The target was a phospholipase/carboxylesterase/thioesterase domain-containing protein from Paramecium.

Target sequence: MPFKFHKLKQFFMSAKPQNLDDGSLILNPKAAHKYSLIWMHGLGDTAYGFLDVFQQMPVVKAETKVLLLQAPQRAVTINMGMKFSSWFDIKVLKADANIDQFVQDFQKTVSMEEIEDSKKIITNYLDQEVKLVSAKNVFIGGFSQGCCMALETAFSYPQQLGGIVGLSGYLFPTTQINEFQKETPILLVHGEKDQMIPCNLSKISYQRLDNSKRQMFNLHVIPRMGHEVPMPVIKAMMDFFQNAQK

Starting minibinder sequence: MAQTLRWSKYIVDKLARYYLTPEEYDEFLRRFDEIRAKYGLSDFDDANEEAAKELLALFREYIKLIKRRQEEAR

Co-folded model of the target and the binder:
Amino acid sequence: MPFKFHKLKQFFMSAKPQNLDDGSLILNPKAAHKYSLIWMHGLGDTAYGFLDVFQQMPVVKAETKVLLLQAPQRAVTINMGMKFSSWFDIKVLKADANIDQFVQDFQKTVSMEEIEDSKKIITNYLDQEVKLVSAKNVFIGGFSQGCCMALETAFSYPQQLGGIVGLSGYLFPTTQINEFQKETPILLVHGEKDQMIPCNLSKISYQRLDNSKRQMFNLHVIPRMGHEVPMPVIKAMMDFFQNAQK
Amino acid sequence: MAQTLRWSKYIVDKLARYYLTPEEYDEFLRRFDEIRAKYGLSDFDDANEEAAKELLALFREYIKLIKRRQEEAR
């Protein structure tokens, strides 16, 4: 192997993550702890689902502690009532293109109680990290359901965060957008061909963010991409975190 | 219907790397492809009621196997 390739391999082979009692994982910072990122996986995945992304790619700065949260096991109605790692139950998914009906019926399509319960869990982690590095150095993000929870939690949080990353999700029609995140950088990415969460639904849900003239707001719709996190998405996250540092 | 099929297969695909052997996952994909060929499906939106029942039965079988192995790994 060439010398440069060997160094790159060593760079991407991080120390083992710490396991928490709830199944969440901590990747300790590689330098003095200055930033924290709280990350939520999608339906049916685990805290390990994004481990290689944050371990093997320089997505965040070396001073960043990464907390990969584990969703609790819940009965998921759309998946035949079987238990999976899930932030909230999906009771009904109307896959037609009627976005107005989706917004109108939203509270009947998910478990609002479970959304609130998960928000409490995530907020508890936010509070702990805010005490360590201050709120402006704490980032929150997620994929799919995790994107929804990152947005819901961030916009209910009463201090300005360092940044928000949402991949392949949407903003709940019920999310109350608070003024604390008015200047918070936000990266949103969605695949044009996403069959799990239709891109058009996601784009419509984000219109309330676009109309508020938020600083560093970025919505990327990637042509021909599905419900996935390919290299272009990882690169968008790398660029986001490089620019969002204080 | 189609969304239930999509999310159920997604769950199997996602968890296979933790709880299925490569041989078991290959068999899942082979059986999935057999059902698709039987009904001429190129997308889950094409599935009629009979195709959907067969697909859900397949996905449920593997989800139950995965859940059993999750319990054994605890």
């Amino acid at each position: 192997m060439p010398f440069k390739f060997h160094k790159l391999k060593q760079f991407f082979m991080s120390a083992k993550p710490q396991n928490l009692d709830d199944g969440s994982l901590i990747l300790n910072p590689k330098a003095a702890h200055k930033y924290s990122l709280i990350w939520m996986h999608g339906l049916g995945d685990t805290a390990y689902g994004f481990l290689d992304v944050f371990q093997q790619m320089p997505v965040v700065k070396a001073e960043t502690k990464v907390l990969l949260l584990q969703a609790p096991q819940r009965a998921v109605t759309i998946n035949m009532g079987m238990k999976f790692s899930s932030w909230f139950d999906i009771k009904v998914l109307k896959a037609d293109a009627n976005i107005d009906q989706f917004v109108q019926d939203f509270q009947k399509t998910v478990s609002m109680e479970e959304i609130e319960d998960s928000k409490k869990i995530i907020t508890n982690y936010l509070d702990q990290e805010v005490k360590l590095v201050s709120a402006k150095n704490v980032f929150i993000g997620g994929f799919s359901q995790g994107c929804c929870m990152a947005l819901e939690t961030a916009f209910s949080y009463p201090q300005q965060l360092g940044g928000i990353v949402g991949l392949s999700g949407y903003l709940f029609p019920t999310t109350q957008i608070n003024e604390f995140q008015k200047e918070t950088p936000i990266l949103l990415v969605h695949g044009e061909k996403d069959q799990m969460i239709p891109c058009n639904l996601s784009k419509i849900s984000y219109q309330r963010l676009d109309n508020s003239k938020r600083q560093m707001f970025n919505l990327h719709v990637i042509p021909r991409m599905g419900h996935e996190v390919p290299m272009p998405v990882i690169k968008a996250m790398m660029d986001f975190f490089q620019n969002a540092q204080k | 219907m189609a969304q239930t099929l999509r999310w159920s297969k997604y769950i199997v695909d996602k968890l296979a790397r933790y709880y299925l052997t490569p041989e078991e996952y290959d068999e899942f994909l082979r059986r999935f492809d057999e059902i698709r060929a039987k009904y001429g499906l190129s997308d889950f939106d094409d599935a009629n009621e009979e195709a959907a029942k067969e697909l859900l039965a397949l996905f449920r079988e593997y989800i139950k196997l995965i859940k059993r192995r999750q319990e054994e790994a605890r």

All structures and binding effects here were computed, not measured, and may be mistaken.

The first step, I11V in the binder's first helix, left predicted binding unchanged. Ile11 had rested against the target's Leu43 and Phe84, and the shorter valine reached only Phe84. Binder Leu15 gained contact with target Gly44, perhaps offsetting the loss. Isoleucine was retained.

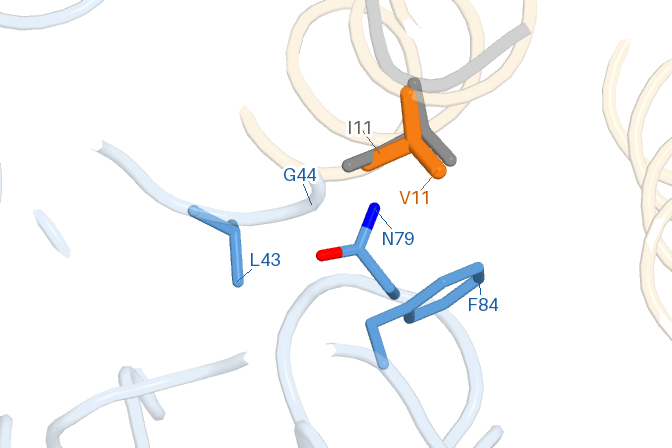
I11V near target Leu43, Gly44, Asn79 and Phe84, with the old side chain gray, the new one orange and target residues blue. Dashes in these pictures mark polar contacts in a single prediction; a bond that most other predictions lack is treated as absent in the text.

L15Y, one turn along, was strongly disfavored by the calculation. Leu15 had only grazed the target's Gly44 and Phe84, and with tyrosine no reliable complex was modelled. There may have been too little room for a ring.

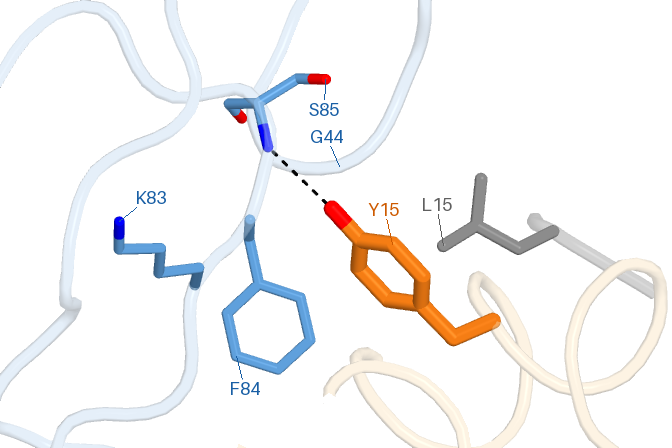
L15Y near target Gly44, Lys83, Phe84 and Ser85.

Pairing I11V with L56F in the third helix was predicted to be neutral. Val11 again kept target Phe84 and lost Leu43. Leu56 had brushed target Met80, whereas phenylalanine found no lasting partner. Neither replacement was kept.

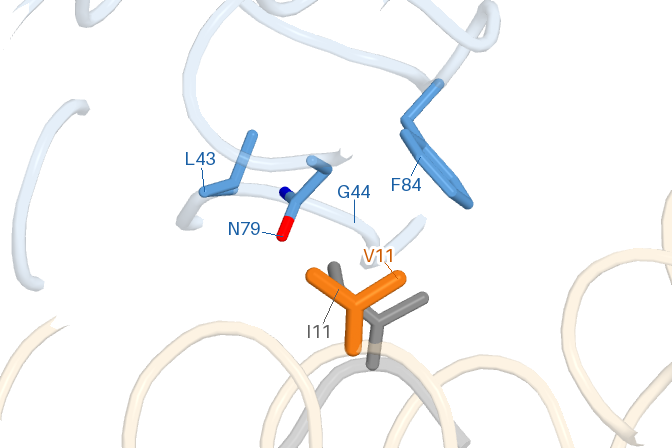
I11V near target Leu43, Gly44, Asn79 and Phe84.

With L15F, predicted binding was weaker. The ring lay against the target's Gly44 and Asp45, making more contact than leucine had, but hydrogen bonds were lost from binder Trp7's backbone to target Asn79 and from binder Asp43 to target Gln195. As with tyrosine, bulk here seemed to unsettle the wider interface.

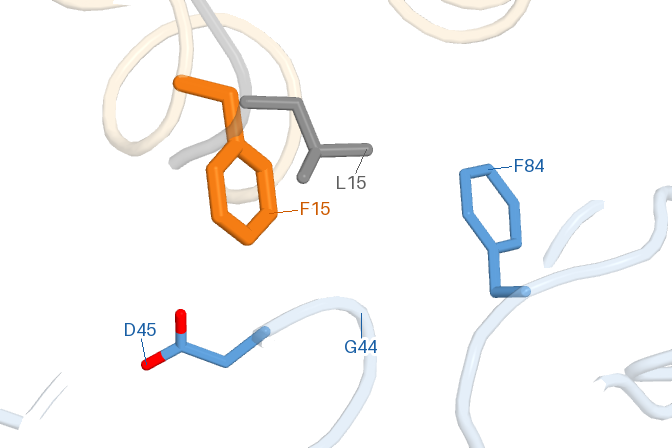
L15F near target Gly44, Asp45 and Phe84.

R6Y was predicted to be deleterious. Arg6, in the first helix, had lain along the target's Gln195 and Met196. Tyrosine touched and hydrogen-bonded to Gln195 but left Met196, and the same Trp7 and Asp43 hydrogen bonds disappeared. A long, flexible side chain probably fitted this surface better.

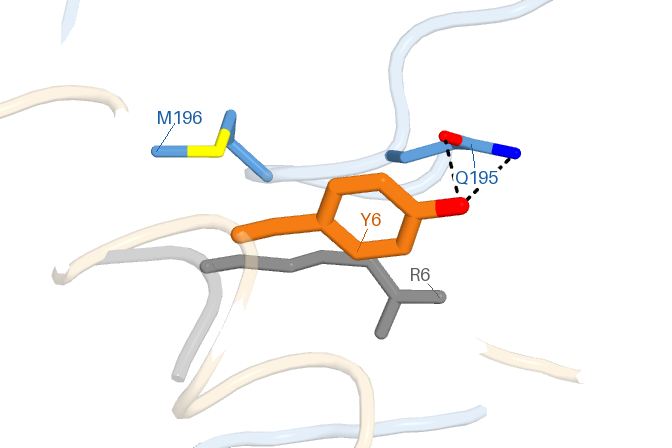
R6Y near target Gln195 and Met196.

The next step combined K14F in the first helix with D43L in a loop, and predicted binding was sharply reduced. Phe14 met target Phe143 in place of the lysine's salt bridge to Asp45, while leucine could not reproduce binder Asp43's hydrogen bond to target Gln195. The binder shifted, pulling its Gln3 and Arg6 off target Met196. Either replacement could have been responsible.

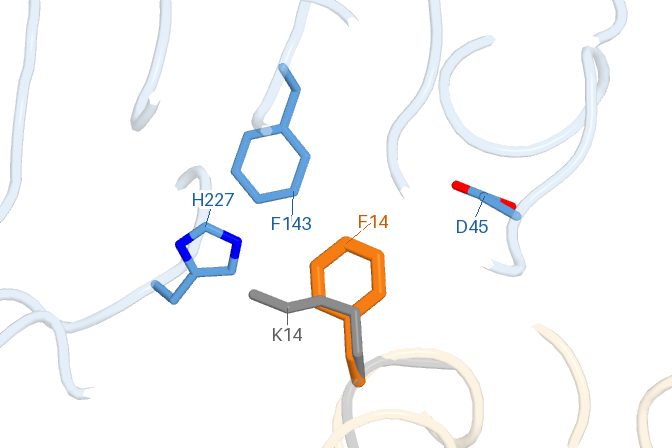
K14F near target Asp45, Phe143 and His227, with the old binder laid onto the new pose.

R17K made no appreciable difference to predicted binding. Arg17, in the first helix, had formed a salt bridge with target Asp45, whereas lysine merely skimmed Gly49. That bridge appeared dispensable, although arginine stayed.

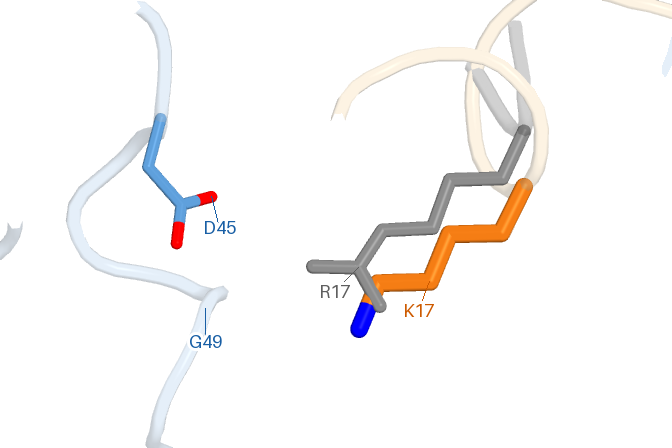
R17K near target Asp45 and Gly49.

Together, R17D and Y18W were disfavored by the calculation. Asp17 traded the bridge to target Asp45 for one to target Lys7. Tyr18 had lightly touched the target's Asp45, Thr46, Tyr48 and Gly49, and tryptophan settled against its Leu8 and Tyr48. An acid near Asp45 may have been unwelcome, but its effect could not be separated from that of the larger ring.

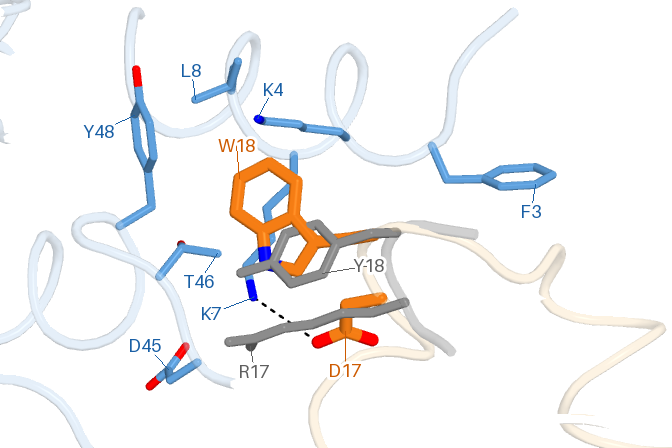
R17D and Y18W near target Phe3, Lys4, Lys7, Leu8, Asp45, Thr46 and Tyr48.

Predicted binding was much weaker with L15K plus K67R. Lys15 hydrogen-bonded to the backbone of target Gly44. In the third helix, Arg67 leaned on target Lys83 but lacked Lys67's hydrogen bonds to Gln73 and the Lys83 backbone. Losing these, or placing a charge near target Phe84, could explain the decline.

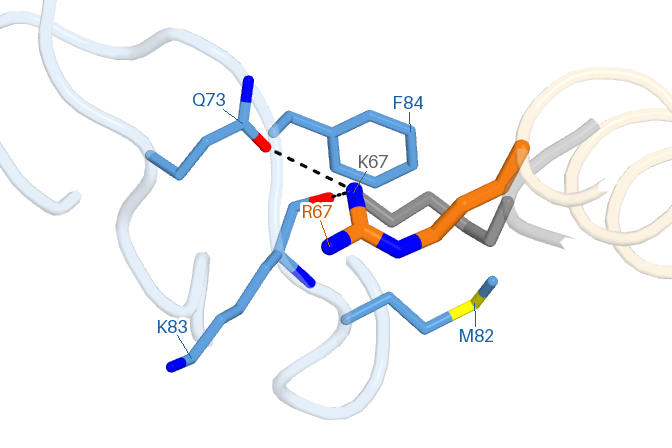
K67R near target Gln73, Met82, Lys83 and Phe84.

K14I improved predicted binding and gave a new best design so far. Isoleucine still sat against target Asp45, without the lysine's salt bridge. The contacts did not explain the gain, though a compact nonpolar group may be cheaper to bury than a charged one.

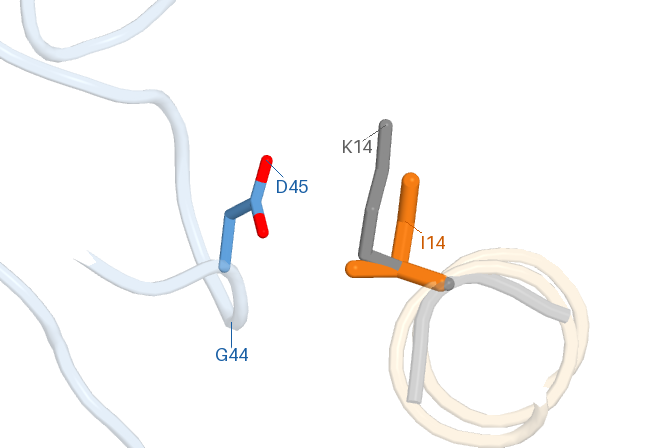
K14I near target Gly44 and Asp45.

On that background, W7Y with L15E was predicted to be highly deleterious, and no dependable binding arrangement emerged. Trp7, in the first helix, had spanned the target's Leu43 and Met196, and Leu15 now lay on its Phe84. Shrinking the ring and putting an acid near target Asp45 were both plausible causes.

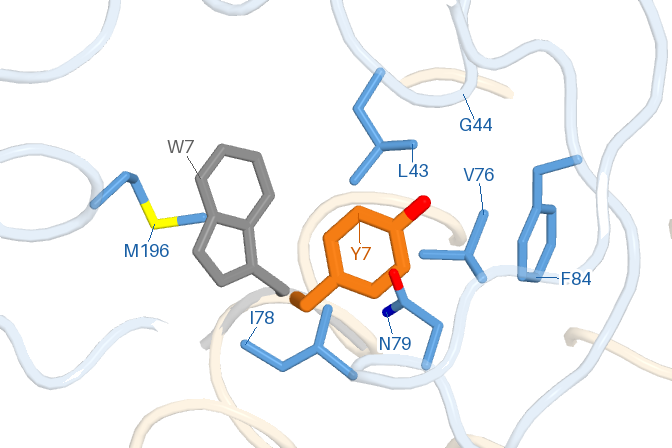
W7Y laid onto the earlier design's pose, near target Leu43, Gly44, Val76, Ile78, Asn79, Phe84 and Met196.

The calculation favored I63Q in the third helix, and it was carried forward. Glutamine preserved the isoleucine's contacts with the target's Met82 and Phe84 and added a hydrogen bond to Asn79, although binder Trp7's backbone bond to that residue was lost. The site seemed to suit a chain that could lie on nonpolar neighbors and end in a polar group.

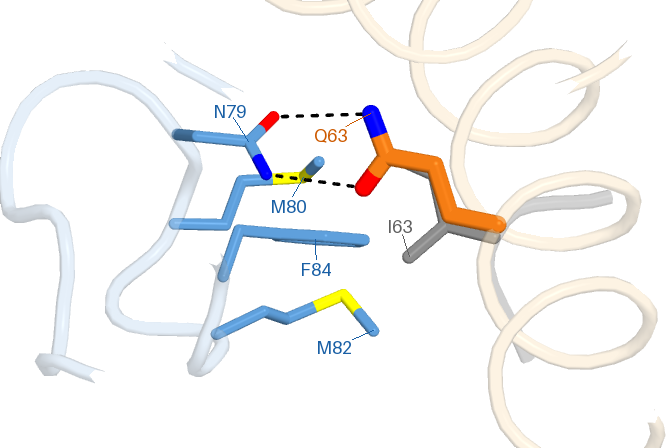
I63Q near target Asn79, Met80, Met82 and Phe84.

Q63V with K67I reduced predicted binding relative to the best design so far. Both new side chains touched only target Met82. Their contacts with Phe84 were gone, as were the hydrogen bonds from position 63 to target Asn79 and from position 67 to target Gln73 and the Lys83 backbone. Short, branched hydrocarbons apparently lacked the reach and polarity for this patch.

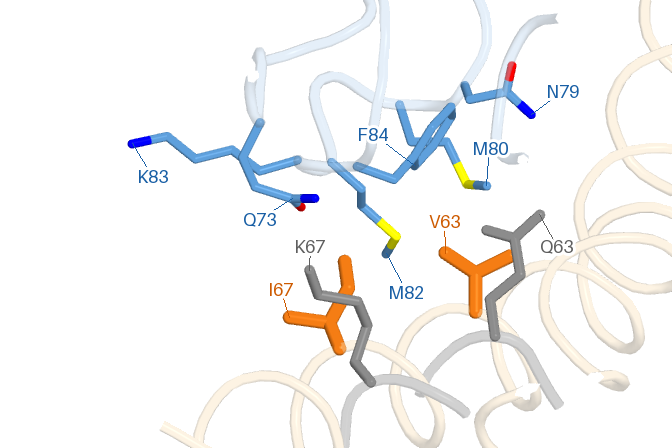
Q63V and K67I near target Gln73, Asn79, Met80, Met82, Lys83 and Phe84.

S8V and D43E together made predicted binding far weaker. Ser8, in the first helix, had hydrogen-bonded to target Asn79, while valine, having no hydroxyl, only grazed Ile78 and Asn79. Glu43 kept the aspartate's charge but lost its bond to target Gln195, suggesting that length mattered. The cost of each replacement alone was unknown.

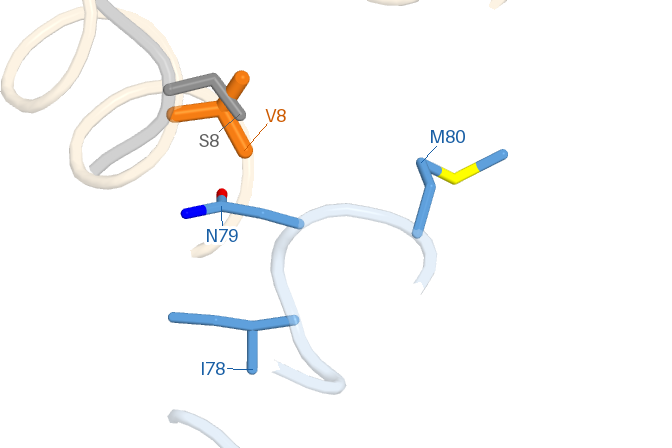
S8V near target Ile78, Asn79 and Met80.

R17K, tried on the updated design, was again predicted to be neutral and was not adopted. Lysine once more gave up the salt bridge to target Asp45 for a glancing contact with Gly49, supporting the idea that this bridge contributed little.

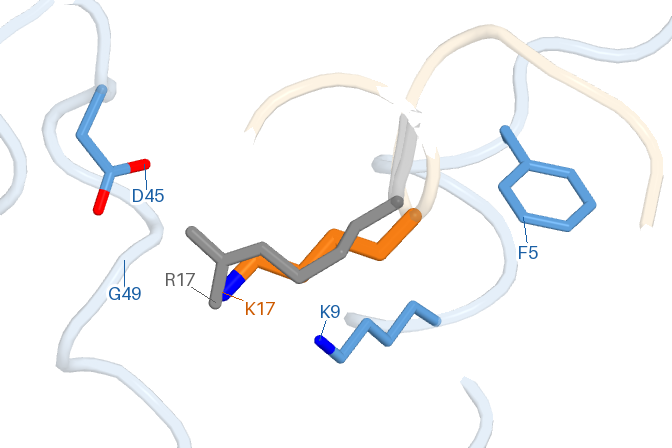
R17K near target Phe5, Lys9, Asp45 and Gly49.

Q63P was heavily disfavored by the calculation, which could not place the binder with confidence. Proline could not supply the glutamine's hydrogen bond to target Asn79. Lacking a backbone amide hydrogen, it probably also distorted the helix facing the target's Met82 and Phe84.

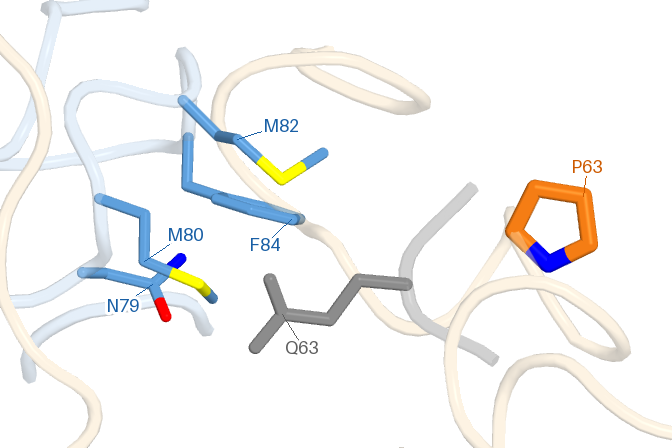
Q63P laid onto the earlier design's pose, near target Asn79, Met80, Met82 and Phe84.

With Y18R and K67Q, predicted binding was stronger, and both were kept. Arg18 stayed against target Tyr48 but dropped the hydrogen bonds that tyrosine had by then made to Asp45 and the Gly49 backbone. Gln67 retained target Phe84 and the bond to the Lys83 backbone, losing the one to Gln73. Elsewhere, binder Thr4 bonded to the backbone of target Ile78, and binder Ile11 and Leu15 closed onto target Gly44. Better seating of the first helix may have helped, but neither replacement could be credited alone.

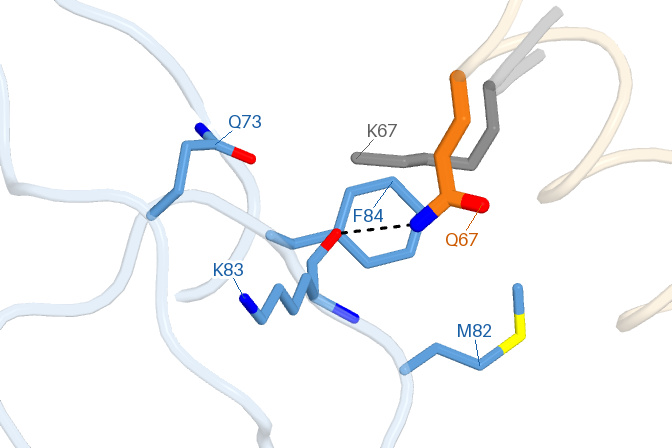
K67Q near target Gln73, Met82, Lys83 and Phe84.

R6D greatly reduced predicted binding. Aspartate made no persistent contact where arginine had covered the target's Gln195 and Met196. The binder moved, separating its Gln3 from the target Met196 backbone and its Ile14 from target Asp45. As with tyrosine, losing arginine's reach to Met196 was a likely cause.

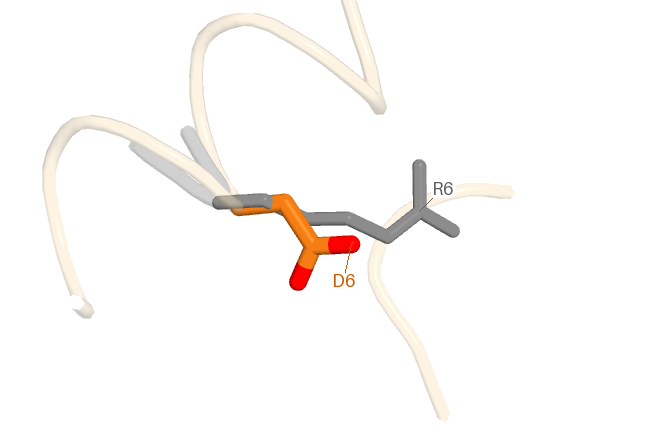
R6D with the old binder laid onto the new pose, and no target residue close enough to be drawn.

The best design overall carried K14I, Y18R, I63Q and K67Q. It had a confidently modelled interface and much stronger predicted binding than the start.

Final sequence: MAQTLRWSKYIVDILARRYLTPEEYDEFLRRFDEIRAKYGLSDFDDANEEAAKELLALFREYQKLIQRRQEEAR

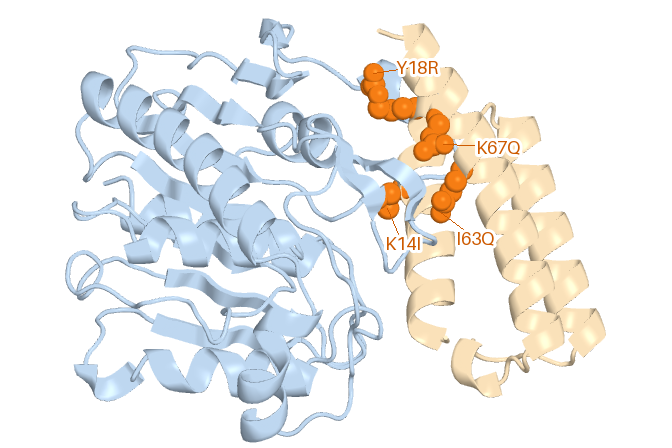
The whole final complex, with the target pale blue, the binder pale orange and side chains that differ from the start as orange spheres.

The predictions favored a first helix that covered the target's loops with nonpolar side chains. Binder Trp7 lay on target Leu43, Ile78 and Met196, and Tyr10 on Met196 and His227. Aliphatic Ile11, Ile14 and Leu15 clustered over target Gly44, with Asp45 and Phe84 alongside. Position 6 did best with a long arginine across target Gln195 and Met196. Position 11 tolerated valine, and position 17 tolerated lysine, although Arg17 ended in a salt bridge with target Asp52, and Arg18 rested on target Tyr48.

Around this core, the favored design offered well-placed polar groups. Binder Gln3 and Thr4 bonded to the backbones of target Met196 and Ile78, Ser8 to Asn79, and Asp43 to Gln195. In the third helix, Leu56 and Arg60 covered target Met80, while glutamines at 63 and 67 combined contact with Phe84 and hydrogen bonds to Asn79 and the Lys83 backbone.

The calculations argued against aromatic rings at binder position 15, tyrosine or aspartate at 6, and proline at 63. From paired replacements only, they also cautioned against a charge at 15, a smaller ring at 7, branched nonpolar residues at both 63 and 67, and giving up Ser8 or Asp43.